Engineer: The target is an HTH dtxR-type domain-containing protein from Enterococcus: MGTFSAEKEEYLKLISHYQNQNGIARTGHLAKKLSITKSSVTEMLQKLSKENFVKYVPYQGVYLTEKGVRYITYLNKKQMLLSCFLENSLKCSEEEMEGILDELEHIQNEVFFDKLEQYLKEV

The starting nanobody is: QVQLVETGGGLVQAGGSLRLSCAASGSTFILYRMGWFRQAPGKEREFVATISPGGRFTYYADSVKGRFTISRDNGKNMVYLQMHSLKPEDTAIYYCAAEENNPRGKPSYFDYWGQGTQVTVSS

The two are predicted to dock like this:
């Protein structure tokens, strides 16, 4: 998967959140939660749909595609592992972590994250 | 996929202390950002405190700062809220919450919630 903007990732995370609650992400729900207009939400959903991350279902809302689910599931896992490592192992300050996470979360090598997970379970 | 159970609520006189506990079961607890929220009768649920997965970074609502302390024991999968100098306005149902999809918490999307424990502070 290629580089993905923080804004697009925020939408995918929020859509995933609504799905985890046995619900559906609707334009109004997303607009309220993100404190932006429905038209802005629709514009972003169109971009995500074009990239095959979501599917818009008229009168029901928006769903993650299989590609969208795989991407956000893996991204969430990477971010959680990196956050734990930076906080507990490297003892980074909260301010230091923000920039480091922005750089490291784009690592695509799965072996690195597999090894990181193994390491964190041992400490 | 985490389940949360709060305990430790009860009736306490103003100026008193109480410690709430939240037991977490399910997947890897250390990866979740945890929080406490409360809801007084007739009011919306409000933020009380949050704690990073590693336990090093905490945040508090202004109304409880200096009186409440959030902590976690990752070895026991527990989150605590130590409350001191309790006031009648602290009377509420207190909820433990966990966030999977946004470990950095901006904006916060707490995904999992406990059933709550009642805290009543009498004058």
């Amino acid at each position: 998967m290629g580089t993905f903007s923080a804004e697009k990732e925020e939408y995918l995370k929020l859509i995933s959140h609504y799905q985890n609650q046995n619900g559906i992400a609707r334009t109004g729900h997303l607009a309220k939660k993100l404190s932006i207009t429905k038209s802005s939400v629709t514009e972003m959903l169109q971009k995500l749909s074009k990239e095959n991350f979501v599917k818009y279902v008229p009168y029901q809302g928006v769903y993650l595609t299989e590609k969208g689910v795989r991407y956000i599931t893996y991204l969430n896992k990477k971010q959680m592992l990196l956050s734990c490592f930076l906080e507990n192992s490297l003892k980074c300050s909260e301010e230091e972590m923000e920039g480091i996470l922005d750089e490291l979360e784009h690592i695509q090598n799965e072996v690195f994250f597999d090894k990181l997970e193994q390491y964190l379970k041992e400490v | 996929q985490v389940q949360l159970v709060e305990t430790g609520g009860g009736l306490v006189q103003a100026g008193g202390s109480l410690r709430l506990s939240c037991a977490a079961s399910g997947s890897t607890f250390i990866l979740y950002r945890m929080g406490w929220f409360r809801q007084a009768p007739g009011k919306e649920r409000e933020f009380v405190a949050t704690i990073s997965p590693g336990g090093r970074f905490t945040y508090y609502a202004d109304s409880v700062k200096g009186r409440f302390t959030i902590s976690r024991d990752n070895g026991k999968n527990m989150v605590y809220l130590q409350m001191h100098s309790l006031k009648p306005e602290d009377t509420a149902i207190y909820y433990c919450a966990a966030e999977e999809n946004n470990p950095r918490g901006k904006p916060s999307y707490f995904d999992y919630w406990g059933q709550g424990t009642q805290v009543t502070v009498s004058s």

Analyst: All structures and binding effects here are predictions from scoring modelled interfaces, not measurements.

Engineer: Numbering each chain sequentially, what does Ser52Phe in the binder's CDR2 do?

Analyst: It scores below the start, which remains the baseline. Neither design docks reliably, so contacts cannot explain why.

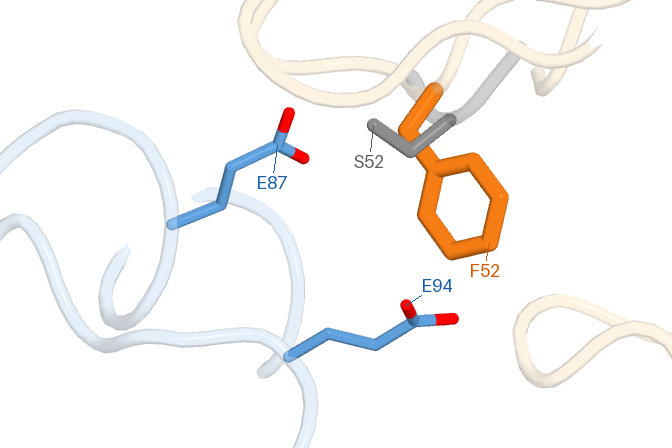
Ser52Phe with target Glu87 and Glu94; the old side chain is gray, the new one orange and target residues blue. Throughout, dashed lines are the polar contacts of just the one model drawn; the text goes by what most predictions agree on, which may be fewer bonds.

Engineer: What about Phe57Asn in CDR2 with Pro103Leu in CDR3?

Analyst: The pair is predicted to be deleterious and is dropped. The binding mode is still uncertain, and neither replacement can be blamed alone.

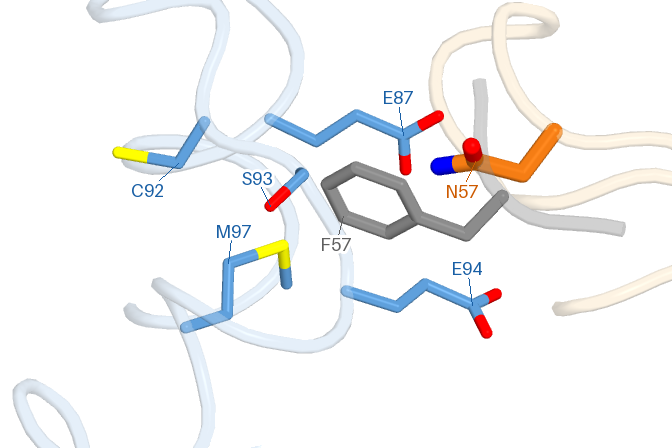
Phe57Asn with target Glu87, Glu94 and Met97.

Engineer: And Tyr32Thr in CDR1?

Analyst: It is predicted to be neutral, so the baseline stands. Trading the ring for a small polar side chain leaves the placement unresolved.

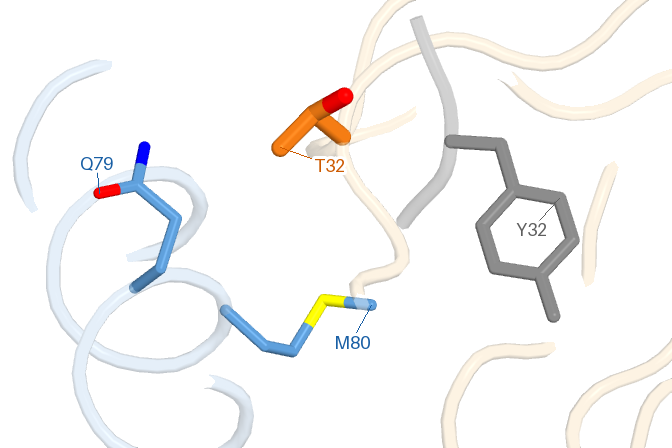
Tyr32Thr with target Gln79 and Met80.

Engineer: How does Pro107Tyr in CDR3 fare?

Analyst: This mutant is superior by the score and becomes the baseline. A defined pose emerges, with Tyr107 lying against target Glu10 and Leu34 and hydrogen-bonding to the Leu34 backbone. Its own backbone bonds to Glu10. Proline has no amide hydrogen to donate, which may explain part of the gain.

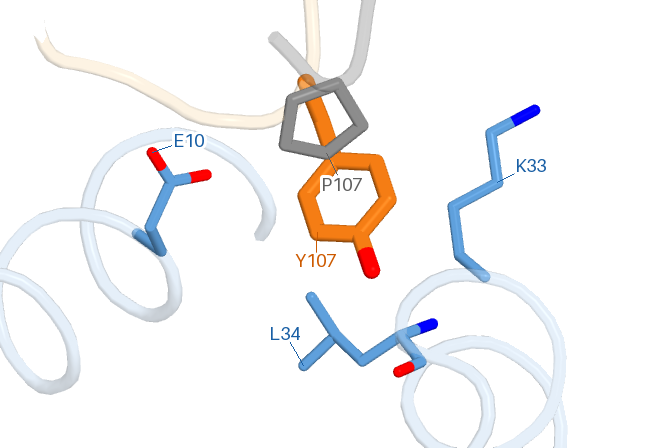
Pro107Tyr with target Glu10, Lys33 and Leu34.

Engineer: What comes of Phe57Tyr plus Phe110Met in CDR3?

Analyst: They score far below the baseline and are discarded. Phe57 had rested on target Glu87, Ser93, Glu94 and Met97, while Phe110 only grazed His17 and Gln21. The mutant has no dependable pose, and either replacement could be responsible.

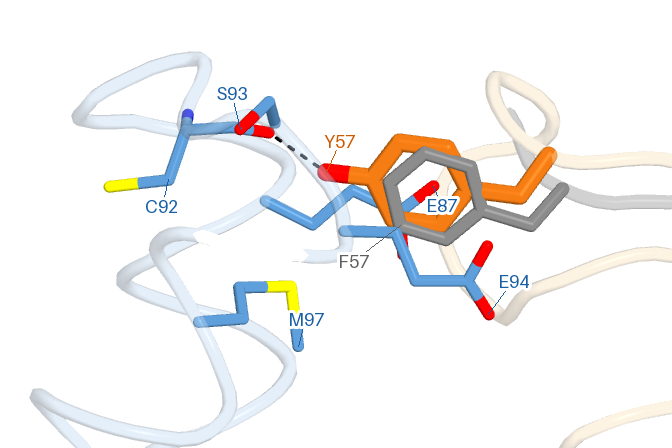
Phe57Tyr with target Glu87, Ser93, Glu94 and Met97.

Engineer: And Tyr109Asp in CDR3?

Analyst: It is expected to be a weaker binder, so tyrosine stays. The ring had covered target Leu14 and His17, and with aspartate the docking becomes uncertain. Such a short side chain may be unable to reach that helix.

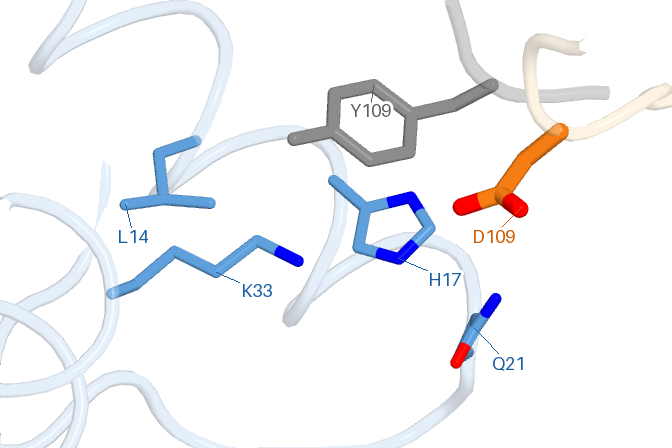
Tyr109Asp with target Leu14 and His17.

Engineer: What does Asn101Tyr in CDR3 do?

Analyst: It is predicted to be beneficial and is kept. Asparagine only brushed target Gln79 and Met80, whereas tyrosine settles against Ser83. Binder Glu100, Pro103 and Arg104 also gain contacts with target Asn76, Met97 and Glu98, respectively, suggesting that the larger residue helps seat the loop.

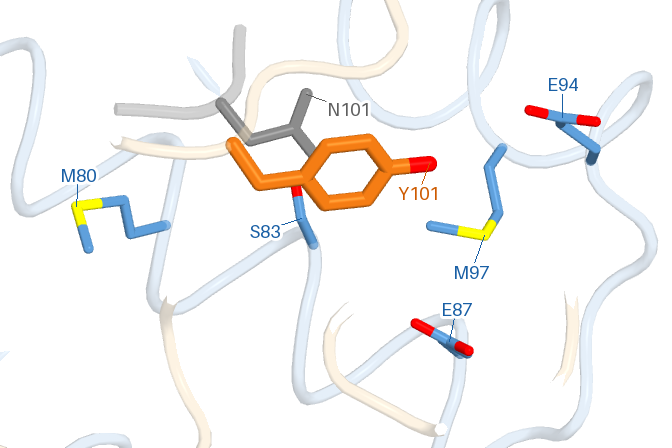
Asn101Tyr with target Met80 and Ser83.

Engineer: How about Leu31Phe in CDR1?

Analyst: It scores above the baseline and replaces it. Phenylalanine retains leucine's contacts with target Met80, Leu81 and Cys84 and extends to Glu117, Leu120 and Lys121. The ring probably fills this largely nonpolar patch between helices more completely, although contacts elsewhere also shift.

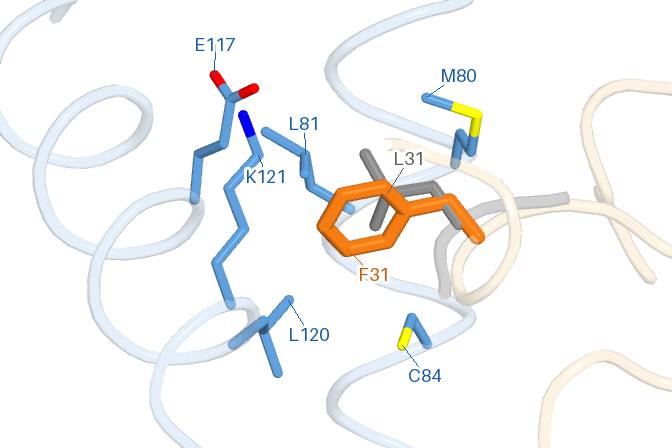
Leu31Phe with target Met80, Leu81, Cys84, Glu117, Leu120 and Lys121.

Engineer: And Lys106Gly in CDR3?

Analyst: This mutant is inferior by the score and is set aside. The Lys106 backbone had hydrogen-bonded to target Glu10, but glycine makes no lasting contact. Binder Asn102 and Pro103 also lose their packing against target Gln79 and Met97, perhaps because glycine loosens the loop.

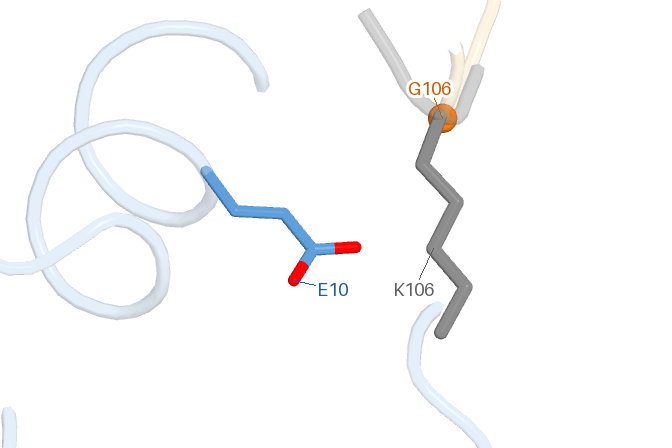
Lys106Gly with target Glu10.

Engineer: What about Arg33Glu in CDR1 with Gly105Asp in CDR3?

Analyst: Together they are expected to give a stronger binder, and both carry forward. Gly105 had only skimmed target Glu10, while Asp105 forms a salt bridge with target Lys13. Position 33 has no persistent contact before or after. The bridge is a plausible contributor, but neither replacement is assessed alone.

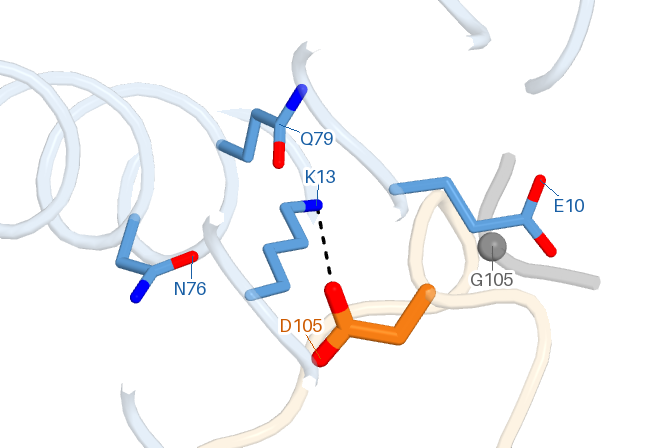
Gly105Asp with target Glu10 and Lys13.

Engineer: How does Lys106Gly behave on this baseline?

Analyst: It is again predicted to be deleterious, and lysine stays. Here Lys106 forms a salt bridge with target Glu10, which glycine cannot supply. New contacts elsewhere in CDR3 apparently fail to compensate.

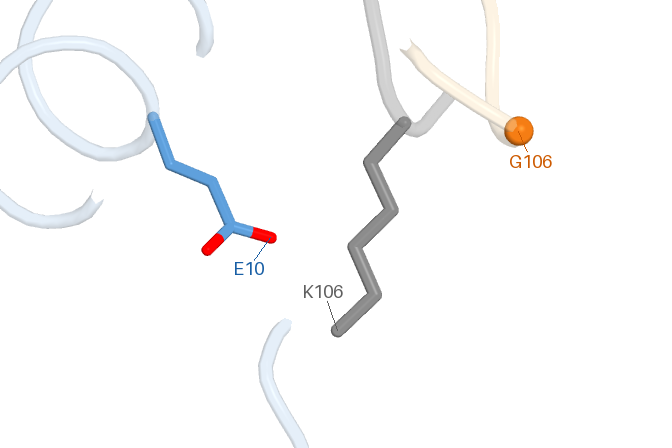
Lys106Gly with target Glu10.

Engineer: And Phe31Ile with Asn102Asp in CDR3?

Analyst: The mutant is far inferior by the score and is rejected. The baseline has Phe31 in the nonpolar patch and Asn102 hydrogen-bonded to target Gln79, while the mutant finds no reliable placement. Losing the ring, exchanging an amide for a charge, or both could be the cause.

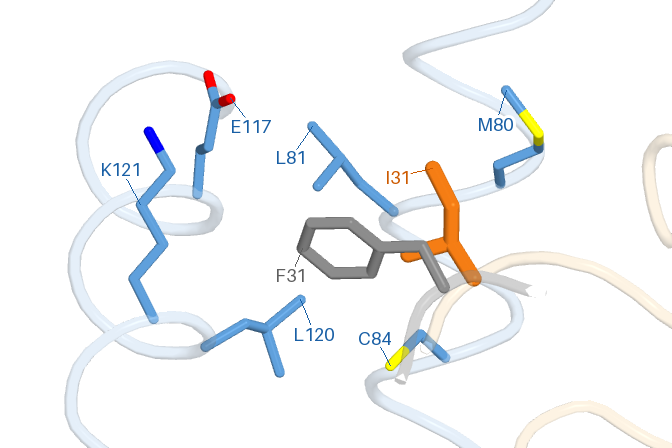
Phe31Ile with target Met80, Cys84 and Leu120.

Engineer: What does Phe31Leu do alone?

Analyst: It scores below the baseline, so phenylalanine remains. Leucine still meets target Met80, Leu81, Cys84 and Leu120 but misses Glu117 and Lys121, supporting the idea that the ring's reach matters.

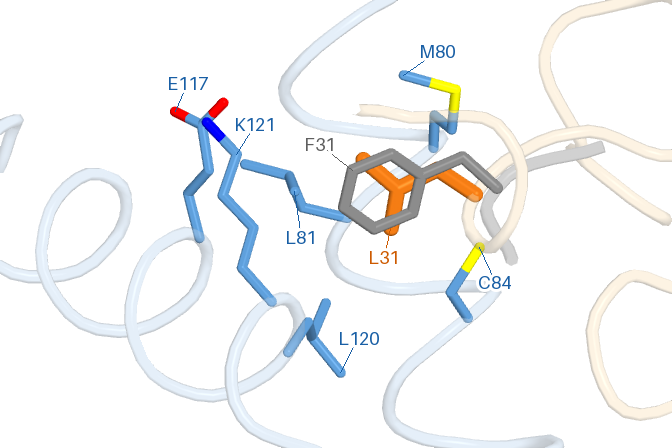
Phe31Leu with target Met80, Glu117, Leu120 and Lys121.

Engineer: And Phe31Tyr?

Analyst: It is expected to be a much weaker binder and is not kept. Tyrosine also loses target Glu117 and Lys121, and binder Ile30, Ser52 and Pro53 lose packing against target Leu120, Glu87 and Cys84. The hydroxyl may fit poorly in the nonpolar patch and displace the neighboring loop.

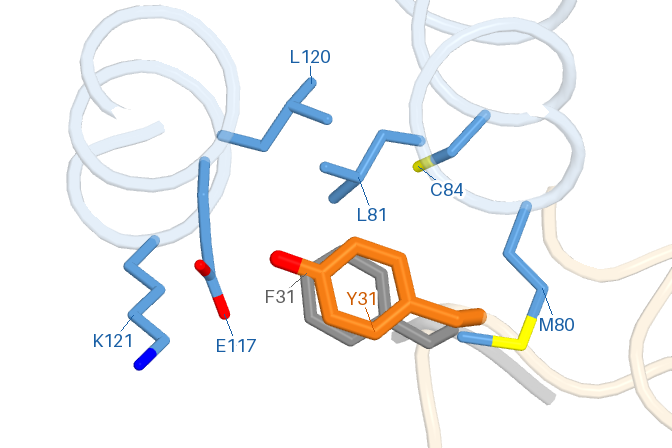
Phe31Tyr with target Met80, Leu81, Cys84 and Leu120.

Engineer: How does Tyr109Glu fare?

Analyst: It scores above the baseline and is adopted. Glutamate keeps the contact with target His17 but gives up Leu14, so contacts do not explain the gain. Charge alone seems insufficient, since aspartate scores poorly here. Glutamate's extra length may matter, although the two are assessed on different baselines.

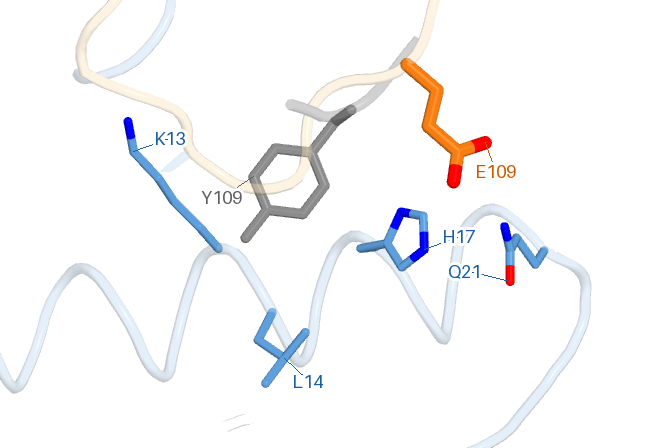
Tyr109Glu with target Lys13, Leu14 and His17.

Engineer: Which design is best overall?

Analyst: The one combining Leu31Phe, Arg33Glu, Asn101Tyr, Gly105Asp, Pro107Tyr and Tyr109Glu. It scores far above the start and has a confidently predicted interface.

Its sequence is: QVQLVETGGGLVQAGGSLRLSCAASGSTFIFYEMGWFRQAPGKEREFVATISPGGRFTYYADSVKGRFTISRDNGKNMVYLQMHSLKPEDTAIYYCAAEEYNPRDKYSEFDYWGQGTQVTVSS

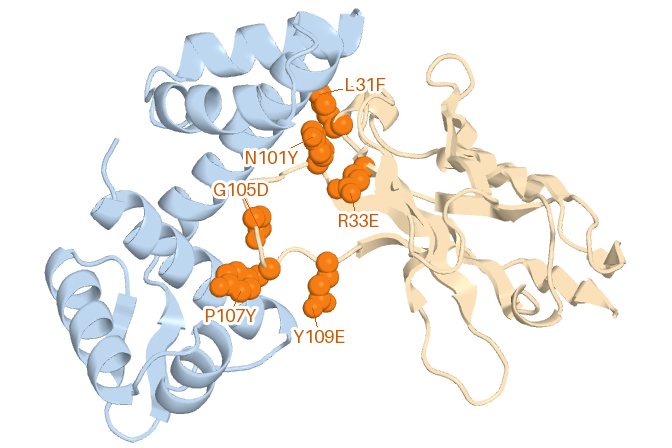
The final complex, with the target pale blue, the binder pale orange and side chains that differ from the start as orange spheres.

Engineer: What does this target want from a binder?

Analyst: The predictions favor phenylalanine at binder position 31, spanning the target helices that carry Met80 and Leu120. In CDR3, they favor Tyr101 against target Ser83, Lys106 and Tyr107 engaging target Glu10, and Glu109 beside target His17. An acidic Asp105 near target Lys13 is supported only together with Glu33.

The modelled interface also relies on unchanged residues. CDR2 surrounds target Glu87 with hydrogen bonds and lays Phe57 against target Met97. Binder Asn102 bonds to target Gln79, and binder Arg104 pairs with the target's acidic Glu98, Asp102 and Glu105.

The predictions disfavor leucine and especially tyrosine at 31, phenylalanine at 52, glycine at 106, proline at 107 and aspartate at 109. Isoleucine at 31 and the replacements at 57, 102, 103 and 110 score poorly in pairs, so their individual effects remain unknown.